The target was the Thoeris anti-defense 2-like domain-containing protein.

Target sequence: MNIGEAIQALKSGKRVTREGWNGRGMFLILAGGYKVKKADLRAGGPINAEFLESRGLEEMEILPHIDMWTVNAHGRQAYLPGWLASQTDMLSEDWMIVE

Starting antibody Fv, numbered sequentially along each chain: VH: EVQLVQSGAEVKKPGASVKVSCKASGYTFTSEFSYWVRQAPGQGLEWIGEIFPSINLKNFNEKFKSRATLTVDTSTSTAYLELSSLRSEDTAVYYCARNSMPDYWGQGTLVTVSS VL: DIQMTQSPSSLSASVGDRVTITCKASQNFNNNLAWFQQKPGKAPKGLIRSASTLLSGVPSRFSGSGSGTDFTLTISSLQPEDFATYYCQQNSNTSSTFGQGTKVEIK

Folding the sequences together gives this model.
Amino acid sequence: MNIGEAIQALKSGKRVTREGWNGRGMFLILAGGYKVKKADLRAGGPINAEFLESRGLEEMEILPHIDMWTVNAHGRQAYLPGWLASQTDMLSEDWMIVE
Amino acid sequence: EVQLVQSGAEVKKPGASVKVSCKASGYTFTSEFSYWVRQAPGQGLEWIGEIFPSINLKNFNEKFKSRATLTVDTSTSTAYLELSSLRSEDTAVYYCARNSMPDYWGQGTLVTVSS
Amino acid sequence: DIQMTQSPSSLSASVGDRVTITCKASQNFNNNLAWFQQKPGKAPKGLIRSASTLLSGVPSRFSGSGSGTDFTLTISSLQPEDFATYYCQQNSNTSSTFGQGTKVEIK
Repeated sequence: MNIGEAIQALKSGKRVTREGWNGRGMFLILAGGYKVKKADLRAGGPINAEFLESRGLEEMEILPHIDMWTVNAHGRQAYLPGWLASQTDMLSEDWMIVE
Repeated sequence: EVQLVQSGAEVKKPGASVKVSCKASGYTFTSEFSYWVRQAPGQGLEWIGEIFPSINLKNFNEKFKSRATLTVDTSTSTAYLELSSLRSEDTAVYYCARNSMPDYWGQGTLVTVSS
Repeated sequence: DIQMTQSPSSLSASVGDRVTITCKASQNFNNNLAWFQQKPGKAPKGLIRSASTLLSGVPSRFSGSGSGTDFTLTISSLQPEDFATYYCQQNSNTSSTFGQGTKVEIK
């Protein structure tokens, strides 16, 4: 698949990877696209109910975004909130749906 | 404005085949899953399979894999389900839908299998 | 194959009641679980995706929770338009399965 097709597969709730990533268990997922009410925010979070109150807001939108299940510098599996696509990633045609 | 329009009701005899069409409009047909479900009278929803047209990727419910064929015609934005070796228990309303988390559904196609 | 088992198969409730429907998977999957509402003679309508994400236009009285094999749909205060049959759906990368459905009836 090309990147456009991979994005549509993400919008279908599929996990996508590149051929070279699949052997390392790395993949992308689509997350966000919902609203969080002020009352539902964690008190200790970086954006909390007090912050929303100060802005006159009853809720905030979590924008749609792509996250990555990846391998950290120590070789351990890790979750990256917010994948940063490289030019090589965007122009690649070896995108595939994870089995 | 998204629409999925299915072919009309069908009556078939056991052992025959049926081909249900689903014409899509209002979205990029080749870059979305076309998702197929059936519902027998008084029963629940049963997934049949799905197809991603641009790469011809298909996933099937194991129950139907040997009898179901999923195809597309990209020039008409139409998905097709063909079910062979029909039995009376295949009597159902057949639905197509957009996406593997279906947000838009066709009107349904009643397929009746009787001798 | 992942099987989805809903409980209960039917229930009777009054307007204003809190309703809870459960869905159990036969094995772990990627938590891509959706909930659907279906009224007689109509195609299903989506309510929730990814176990807990409320779809656009769906009333906030609907909520979803759970992970792994155990998932719950909750209607916090049942309304007259909520009498319908509800289905859970798993949507993994290569397979999809519906639960058998839960009919919610007026008491």

Every structure and binding outcome described here was computed rather than measured.

When heavy-chain p.Ser54Ala + light-chain p.Asn93Trp was made, binding was predicted to be poorer than for the starting design, the initial reference. The mutations removed a hydroxyl from CDR-H2 and put a large ring in CDR-L3. Neither design could be placed reliably on the target, so contacts offered no explanation.

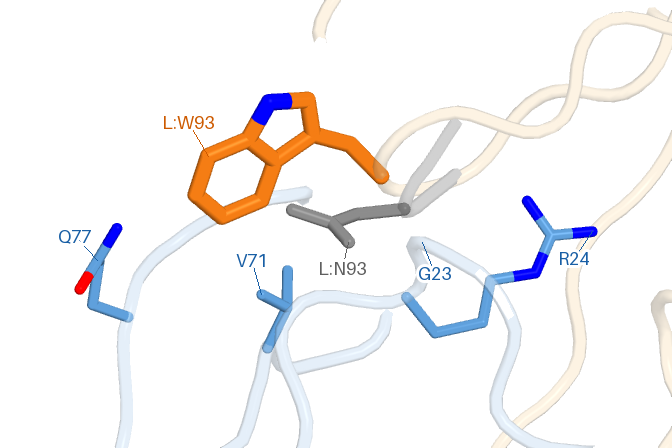
Light-chain p.Asn93Trp near target Gly23, Arg24, Val71 and Gln77, with the old side chain overlaid in gray, the new one orange and target residues blue. Here and below, any dashes link polar atoms that lie close in one sampled model; the description keeps to bonds found in a majority of the models.

Next came heavy-chain p.Ser31Leu + light-chain p.Asn93Pro, which tended to worsen modelled binding. Leucine added nonpolar bulk to CDR-H1 and proline constrained CDR-L3, but the binding geometry stayed uncertain.

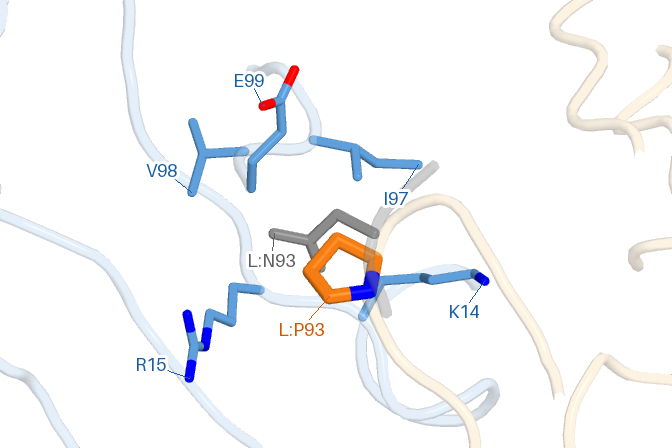
Light-chain p.Asn93Pro near target Lys14, Arg15, Ile97 and Val98.

The heavy-chain p.Ser100Gln + light-chain p.Arg49Tyr change hurt predicted binding. It lengthened a CDR-H3 side chain and removed a framework charge, again without yielding a trustworthy complex.

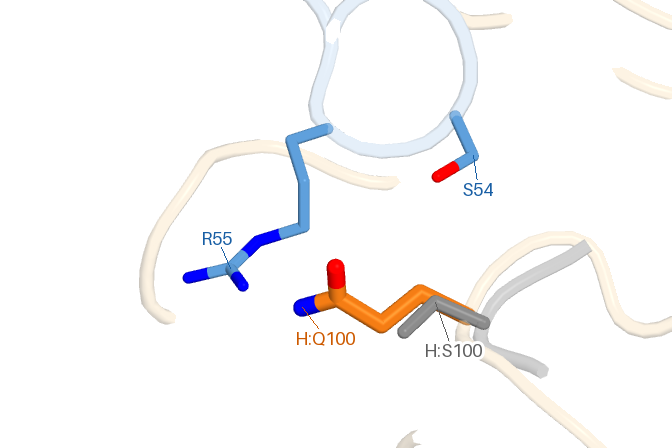
Heavy-chain p.Ser100Gln near target Ser54 and Arg55.

After light-chain p.Asn93Tyr, the candidate was expected to hold the target more loosely than the reference did. This aromatic replacement, made alone, left the contacts unresolved.

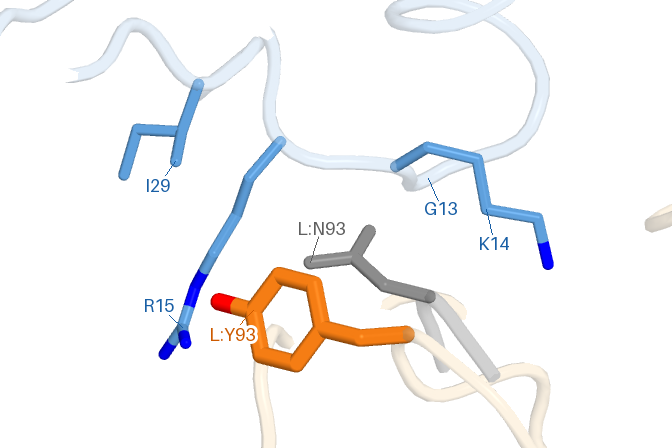
Light-chain p.Asn93Tyr near target Gly13, Lys14, Arg15 and Ile29.

Light-chain p.Asn32Leu made computed binding weaker. Leucine kept roughly the size of the CDR-L1 asparagine while giving up its hydrogen-bonding amide, though no dependable model showed whether that mattered.

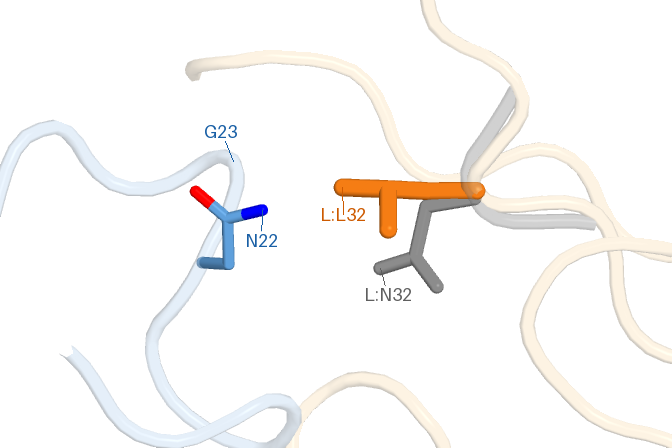
Light-chain p.Asn32Leu near target Asn22 and Gly23.

When light-chain p.Asn93Met was introduced, the predicted verdict was impairment. A flexible nonpolar side chain, like the rings tried here before, left the antibody's placement in doubt.

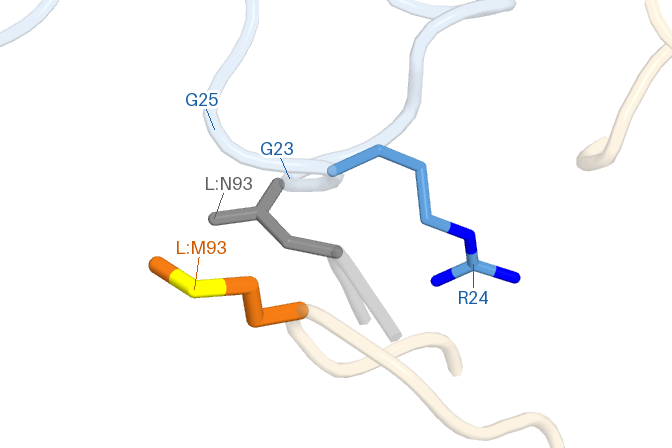
Light-chain p.Asn93Met near target Gly23, Arg24 and Gly25.

With heavy-chain p.Phe33Tyr + p.Phe52Asn, binding was predicted to be poorer. The mutations made CDR-H1 and CDR-H2 more polar, but the model was too uncertain to supply a cause.

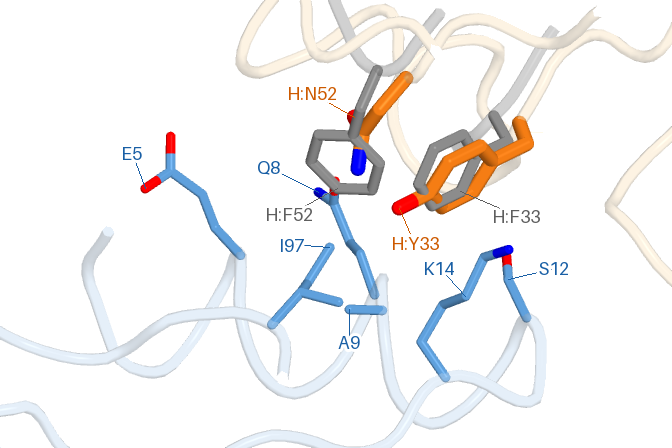
Heavy-chain p.Phe33Tyr + p.Phe52Asn near target Glu5, Gln8, Ser12, Lys14 and Ile97.

Then came heavy-chain p.Phe52Tyr + light-chain p.Asn93Trp, which tended to worsen computed binding. The added hydroxyl and indole produced no credible interface, and the starting design remained the reference.

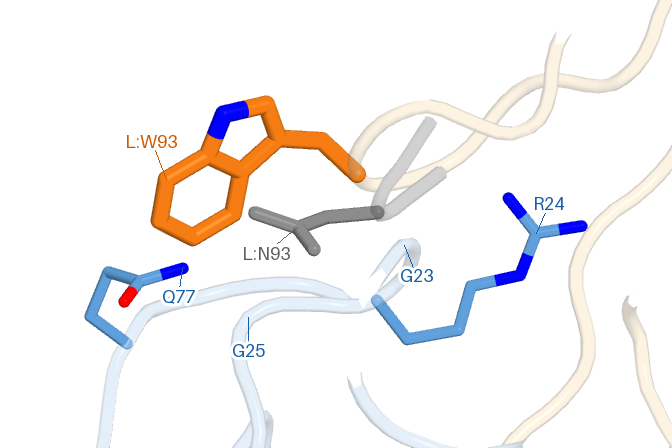
Light-chain p.Asn93Trp near target Gly23, Arg24, Gly25 and Gln77.

The light-chain p.Ser52Trp + p.Thr53Ser change helped predicted binding. Where no contacts could be assigned before, a defined interface appeared. In CDR-L2, Trp52 lay against target Tyr34, and Ser53 formed a hydrogen bond with the backbone of target Gly33. A broad ring suits an aromatic partner, and a small hydroxyl can reach the backbone that glycine leaves exposed. Together they plausibly anchored the antibody to this strand. The mutations were not tested separately, and both entered the new reference.

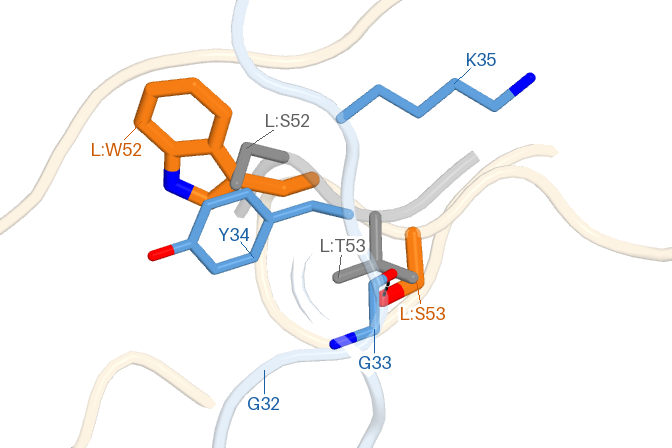
Light-chain p.Ser52Trp + p.Thr53Ser near target Gly32, Gly33, Tyr34 and Lys35.

After heavy-chain p.Ser54Asp + p.Ser100Asp, the candidate was expected to hold the target far more loosely than the reference did. Heavy-chain Ser54 had hydrogen-bonded to target Glu5, while heavy-chain Ser100 had rested against target Ser12 and bonded to it through its own backbone. With the aspartates, the complex was no longer well defined. Repulsion between Asp54 and target Glu5 was a reasonable suspect, but the mutation at position 100 could also have contributed.

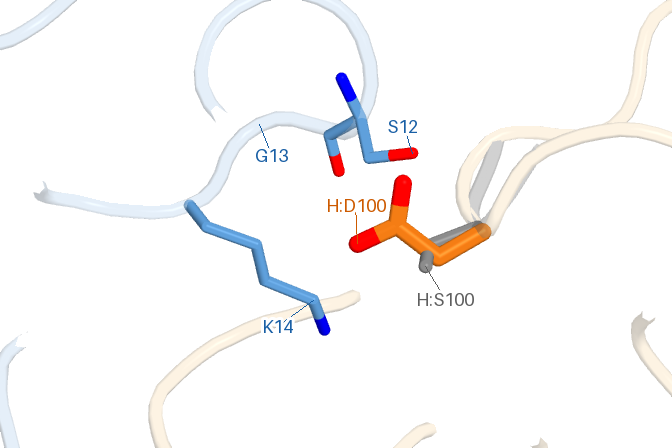
Heavy-chain p.Ser100Asp, overlaid on the reference complex, near target Ser12, Gly13 and Lys14.

Heavy-chain p.Phe52Tyr + p.Ile55Val made little difference to modelled binding. Tyr52 retained the phenylalanine's contact with target Met1 and Glu5 and added a hydrogen bond to the Glu5 backbone. Val55, like isoleucine, touched target Met1. Elsewhere, heavy-chain Ser54 settled against target Glu5, and the backbone of light-chain Asn93 bonded to target Lys14. These additions brought no net benefit, perhaps because burying polar groups costs them their bonds to water. The reference was unchanged.

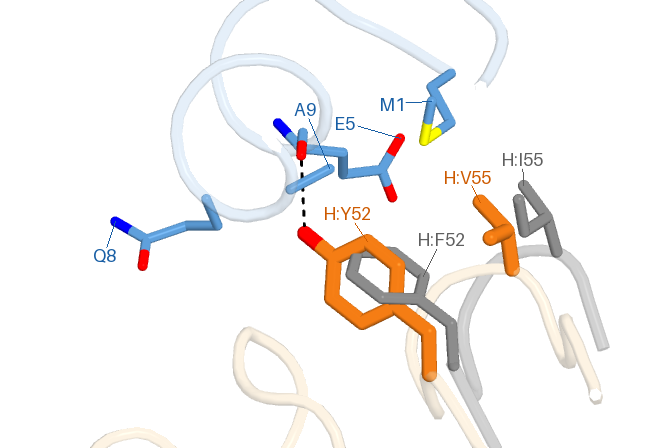
Heavy-chain p.Phe52Tyr + p.Ile55Val near target Met1, Glu5, Gln8 and Ala9.

When heavy-chain p.Ser31Glu + p.Ser100His was introduced, the predicted verdict was severe impairment. Heavy-chain Ser31 had only grazed target Glu5 and Gln8, whereas heavy-chain Ser100 had fitted against target Ser12. The candidate lost its reliable placement. Glutamate may have been repelled by target Glu5, or histidine may have crowded the end of the target helix; the paired mutations could not distinguish these causes.

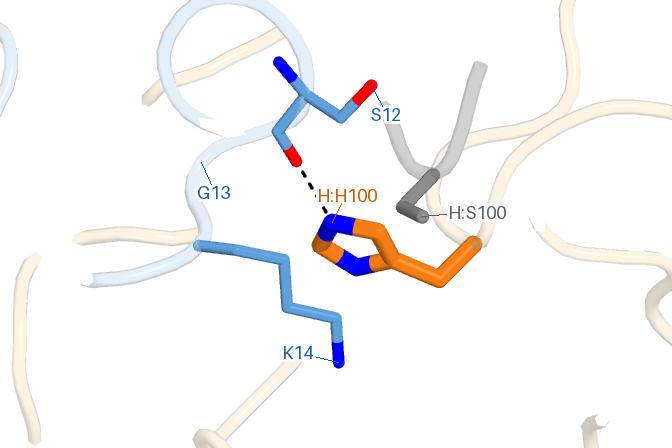
Heavy-chain p.Ser100His near target Ser12, Gly13 and Lys14.

When heavy-chain p.Ser54Gly was made alone, binding was predicted to be much poorer. The serine's hydrogen bond to target Glu5 was no longer possible, and the whole arrangement became uncertain. Glycine both removes the side chain and frees the backbone, so lost contact, a looser CDR-H2 or both could have been responsible.

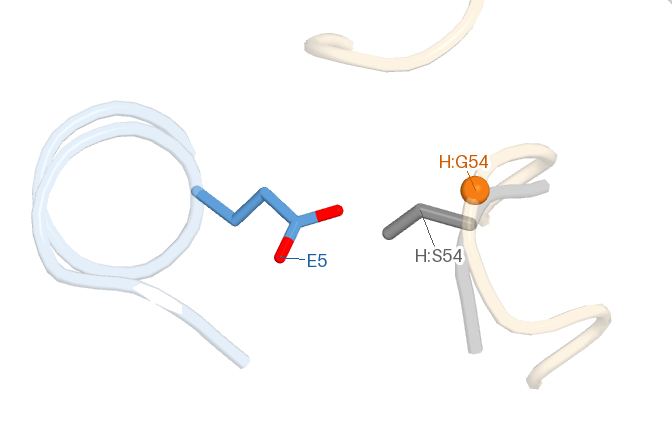
Heavy-chain p.Ser54Gly, overlaid on the reference complex, near target Glu5.

Next was heavy-chain p.Ser31Thr + light-chain p.Asn32Gln, which tended to improve computed binding. Heavy-chain Thr31 made firm contact with target Gln8, which serine had merely brushed, probably helped by its extra methyl group. Light-chain Gln32 stayed against target Gly13 but lost the asparagine's hydrogen bond to that backbone. Light-chain Asn93 also gained contact with target Lys14. Closer packing seemed to outweigh the lost bond, although neither mutation could be credited alone. Both were carried into the reference.

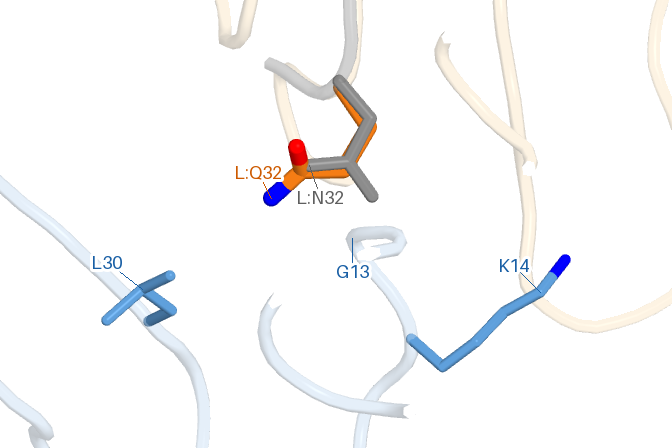
Light-chain p.Asn32Gln near target Gly13, Lys14 and Leu30.

The light-chain p.Asn30Phe change helped predicted binding. In CDR-L1, the asparagine had scarcely reached target Gly13 and Arg15. The phenylalanine spread across target Arg15 and the strand residues Phe27 and Ile29. Covering this largely nonpolar patch with a ring probably explained the gain, which came despite the loss of a hydrogen bond from the light-chain Ser92 backbone to target Lys14. This candidate became the reference.

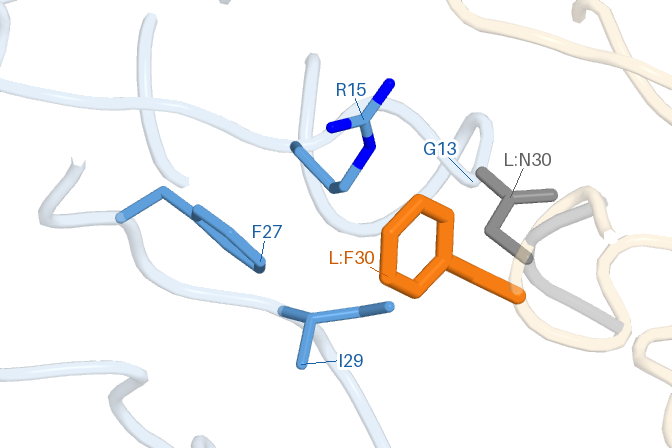
Light-chain p.Asn30Phe near target Gly13, Arg15, Phe27 and Ile29.

After heavy-chain p.Ser54Pro + light-chain p.Ser53Thr, the candidate was expected to hold the target about as tightly as the reference did. Heavy-chain Pro54 replaced the hydrogen bond to target Glu5 with close packing. Light-chain Thr53 preserved the bonds to the backbone of target Gly32 and Gly33 and added packing against Gly33.

Other heavy-chain contacts shifted: Phe52 left target Glu5 for Ala9 and Ile97, Leu57 lost target Ile97, and Ser100 traded a hydrogen bond with target Lys14 for one with Ser12. The bond at position 54 thus appeared dispensable, suggesting that glycine had suffered from its missing side chain or its flexibility. Light-chain position 53 seemed to accept either small hydroxyl residue. Neither mutation was retained.

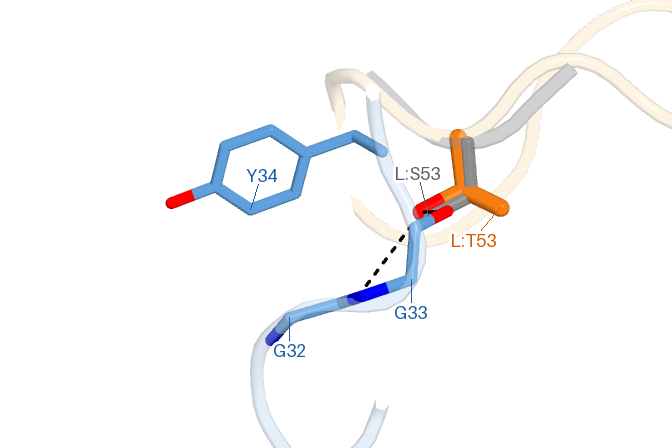
Light-chain p.Ser53Thr near target Gly32, Gly33 and Tyr34.

Light-chain p.Asn91Phe made modelled binding weaker. The CDR-L3 asparagine had hydrogen-bonded to target Lys14 and the backbone of target Ser12, whereas phenylalanine only lay against target Gly13. Light-chain Gln32 exchanged packing on Gly13 for a bond to its backbone, and light-chain Ser92 regained its bond to target Lys14. However, the heavy-chain Ser100 backbone lost its bond to target Ser12, and light-chain Arg49 lost its bond to the target Lys11 backbone. The ring apparently disrupted a polar network that it could not replace, and it was not kept.

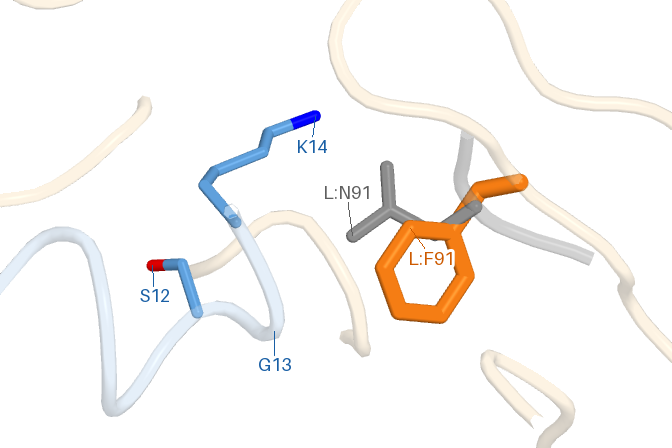
Light-chain p.Asn91Phe near target Ser12, Gly13 and Lys14.

The best design overall carried heavy-chain p.Ser31Thr and light-chain p.Asn30Phe + p.Asn32Gln + p.Ser52Trp + p.Thr53Ser. It was predicted to bind far better than the starting design, with moderate confidence in its interface.

Final sequence: VH: EVQLVQSGAEVKKPGASVKVSCKASGYTFTTEFSYWVRQAPGQGLEWIGEIFPSINLKNFNEKFKSRATLTVDTSTSTAYLELSSLRSEDTAVYYCARNSMPDYWGQGTLVTVSS VL: DIQMTQSPSSLSASVGDRVTITCKASQNFFNQLAWFQQKPGKAPKGLIRSAWSLLSGVPSRFSGSGSGTDFTLTISSLQPEDFATYYCQQNSNTSSTFGQGTKVEIK

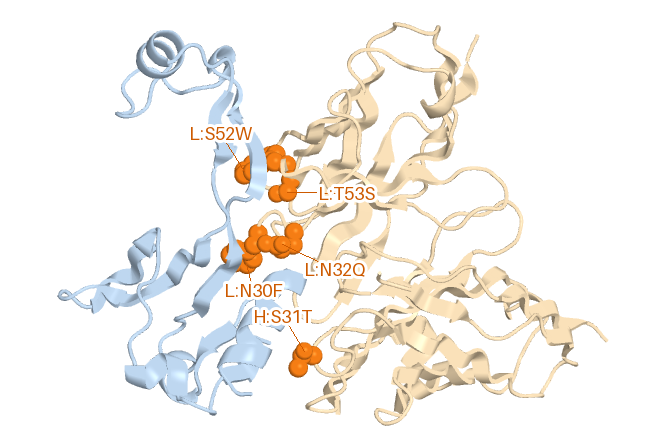
The final complex, with the target pale blue, the antibody pale orange and side chains that differ from the start as orange spheres.

The predictions favored a polar centre flanked by aromatic contacts. At the centre, target Lys11 through Lys14 were met by hydrogen-bonding residues: heavy-chain Asn99 and Ser100, and light-chain Arg49 and Asn91. Heavy-chain Glu50 formed a salt bridge with target Lys14, and light-chain Gln32 covered target Gly13. Light-chain Asn93 engaged target Lys14, Arg15, Ile97 and Val98, although its replacements were tried only before a reliable complex existed.

On the flanks, the models favored light-chain Phe30 over target Arg15, Phe27 and Ile29, and light-chain Trp52 against target Tyr34, with serine or threonine at position 53 meeting the nearby glycine backbone. Heavy-chain Phe33, Phe52, Ile55 and Leu57 supplied nonpolar cover for the target's first helix, Met1 and Ile97. Compact residues suited that helix, with threonine at heavy-chain position 31 and serine or proline at 54.

The clearest changes to avoid, by these predictions, were glycine at heavy-chain position 54 and phenylalanine at light-chain position 91. Acidic residues facing target Glu5 and larger residues at heavy-chain position 100 were also disfavored, though only in paired mutations.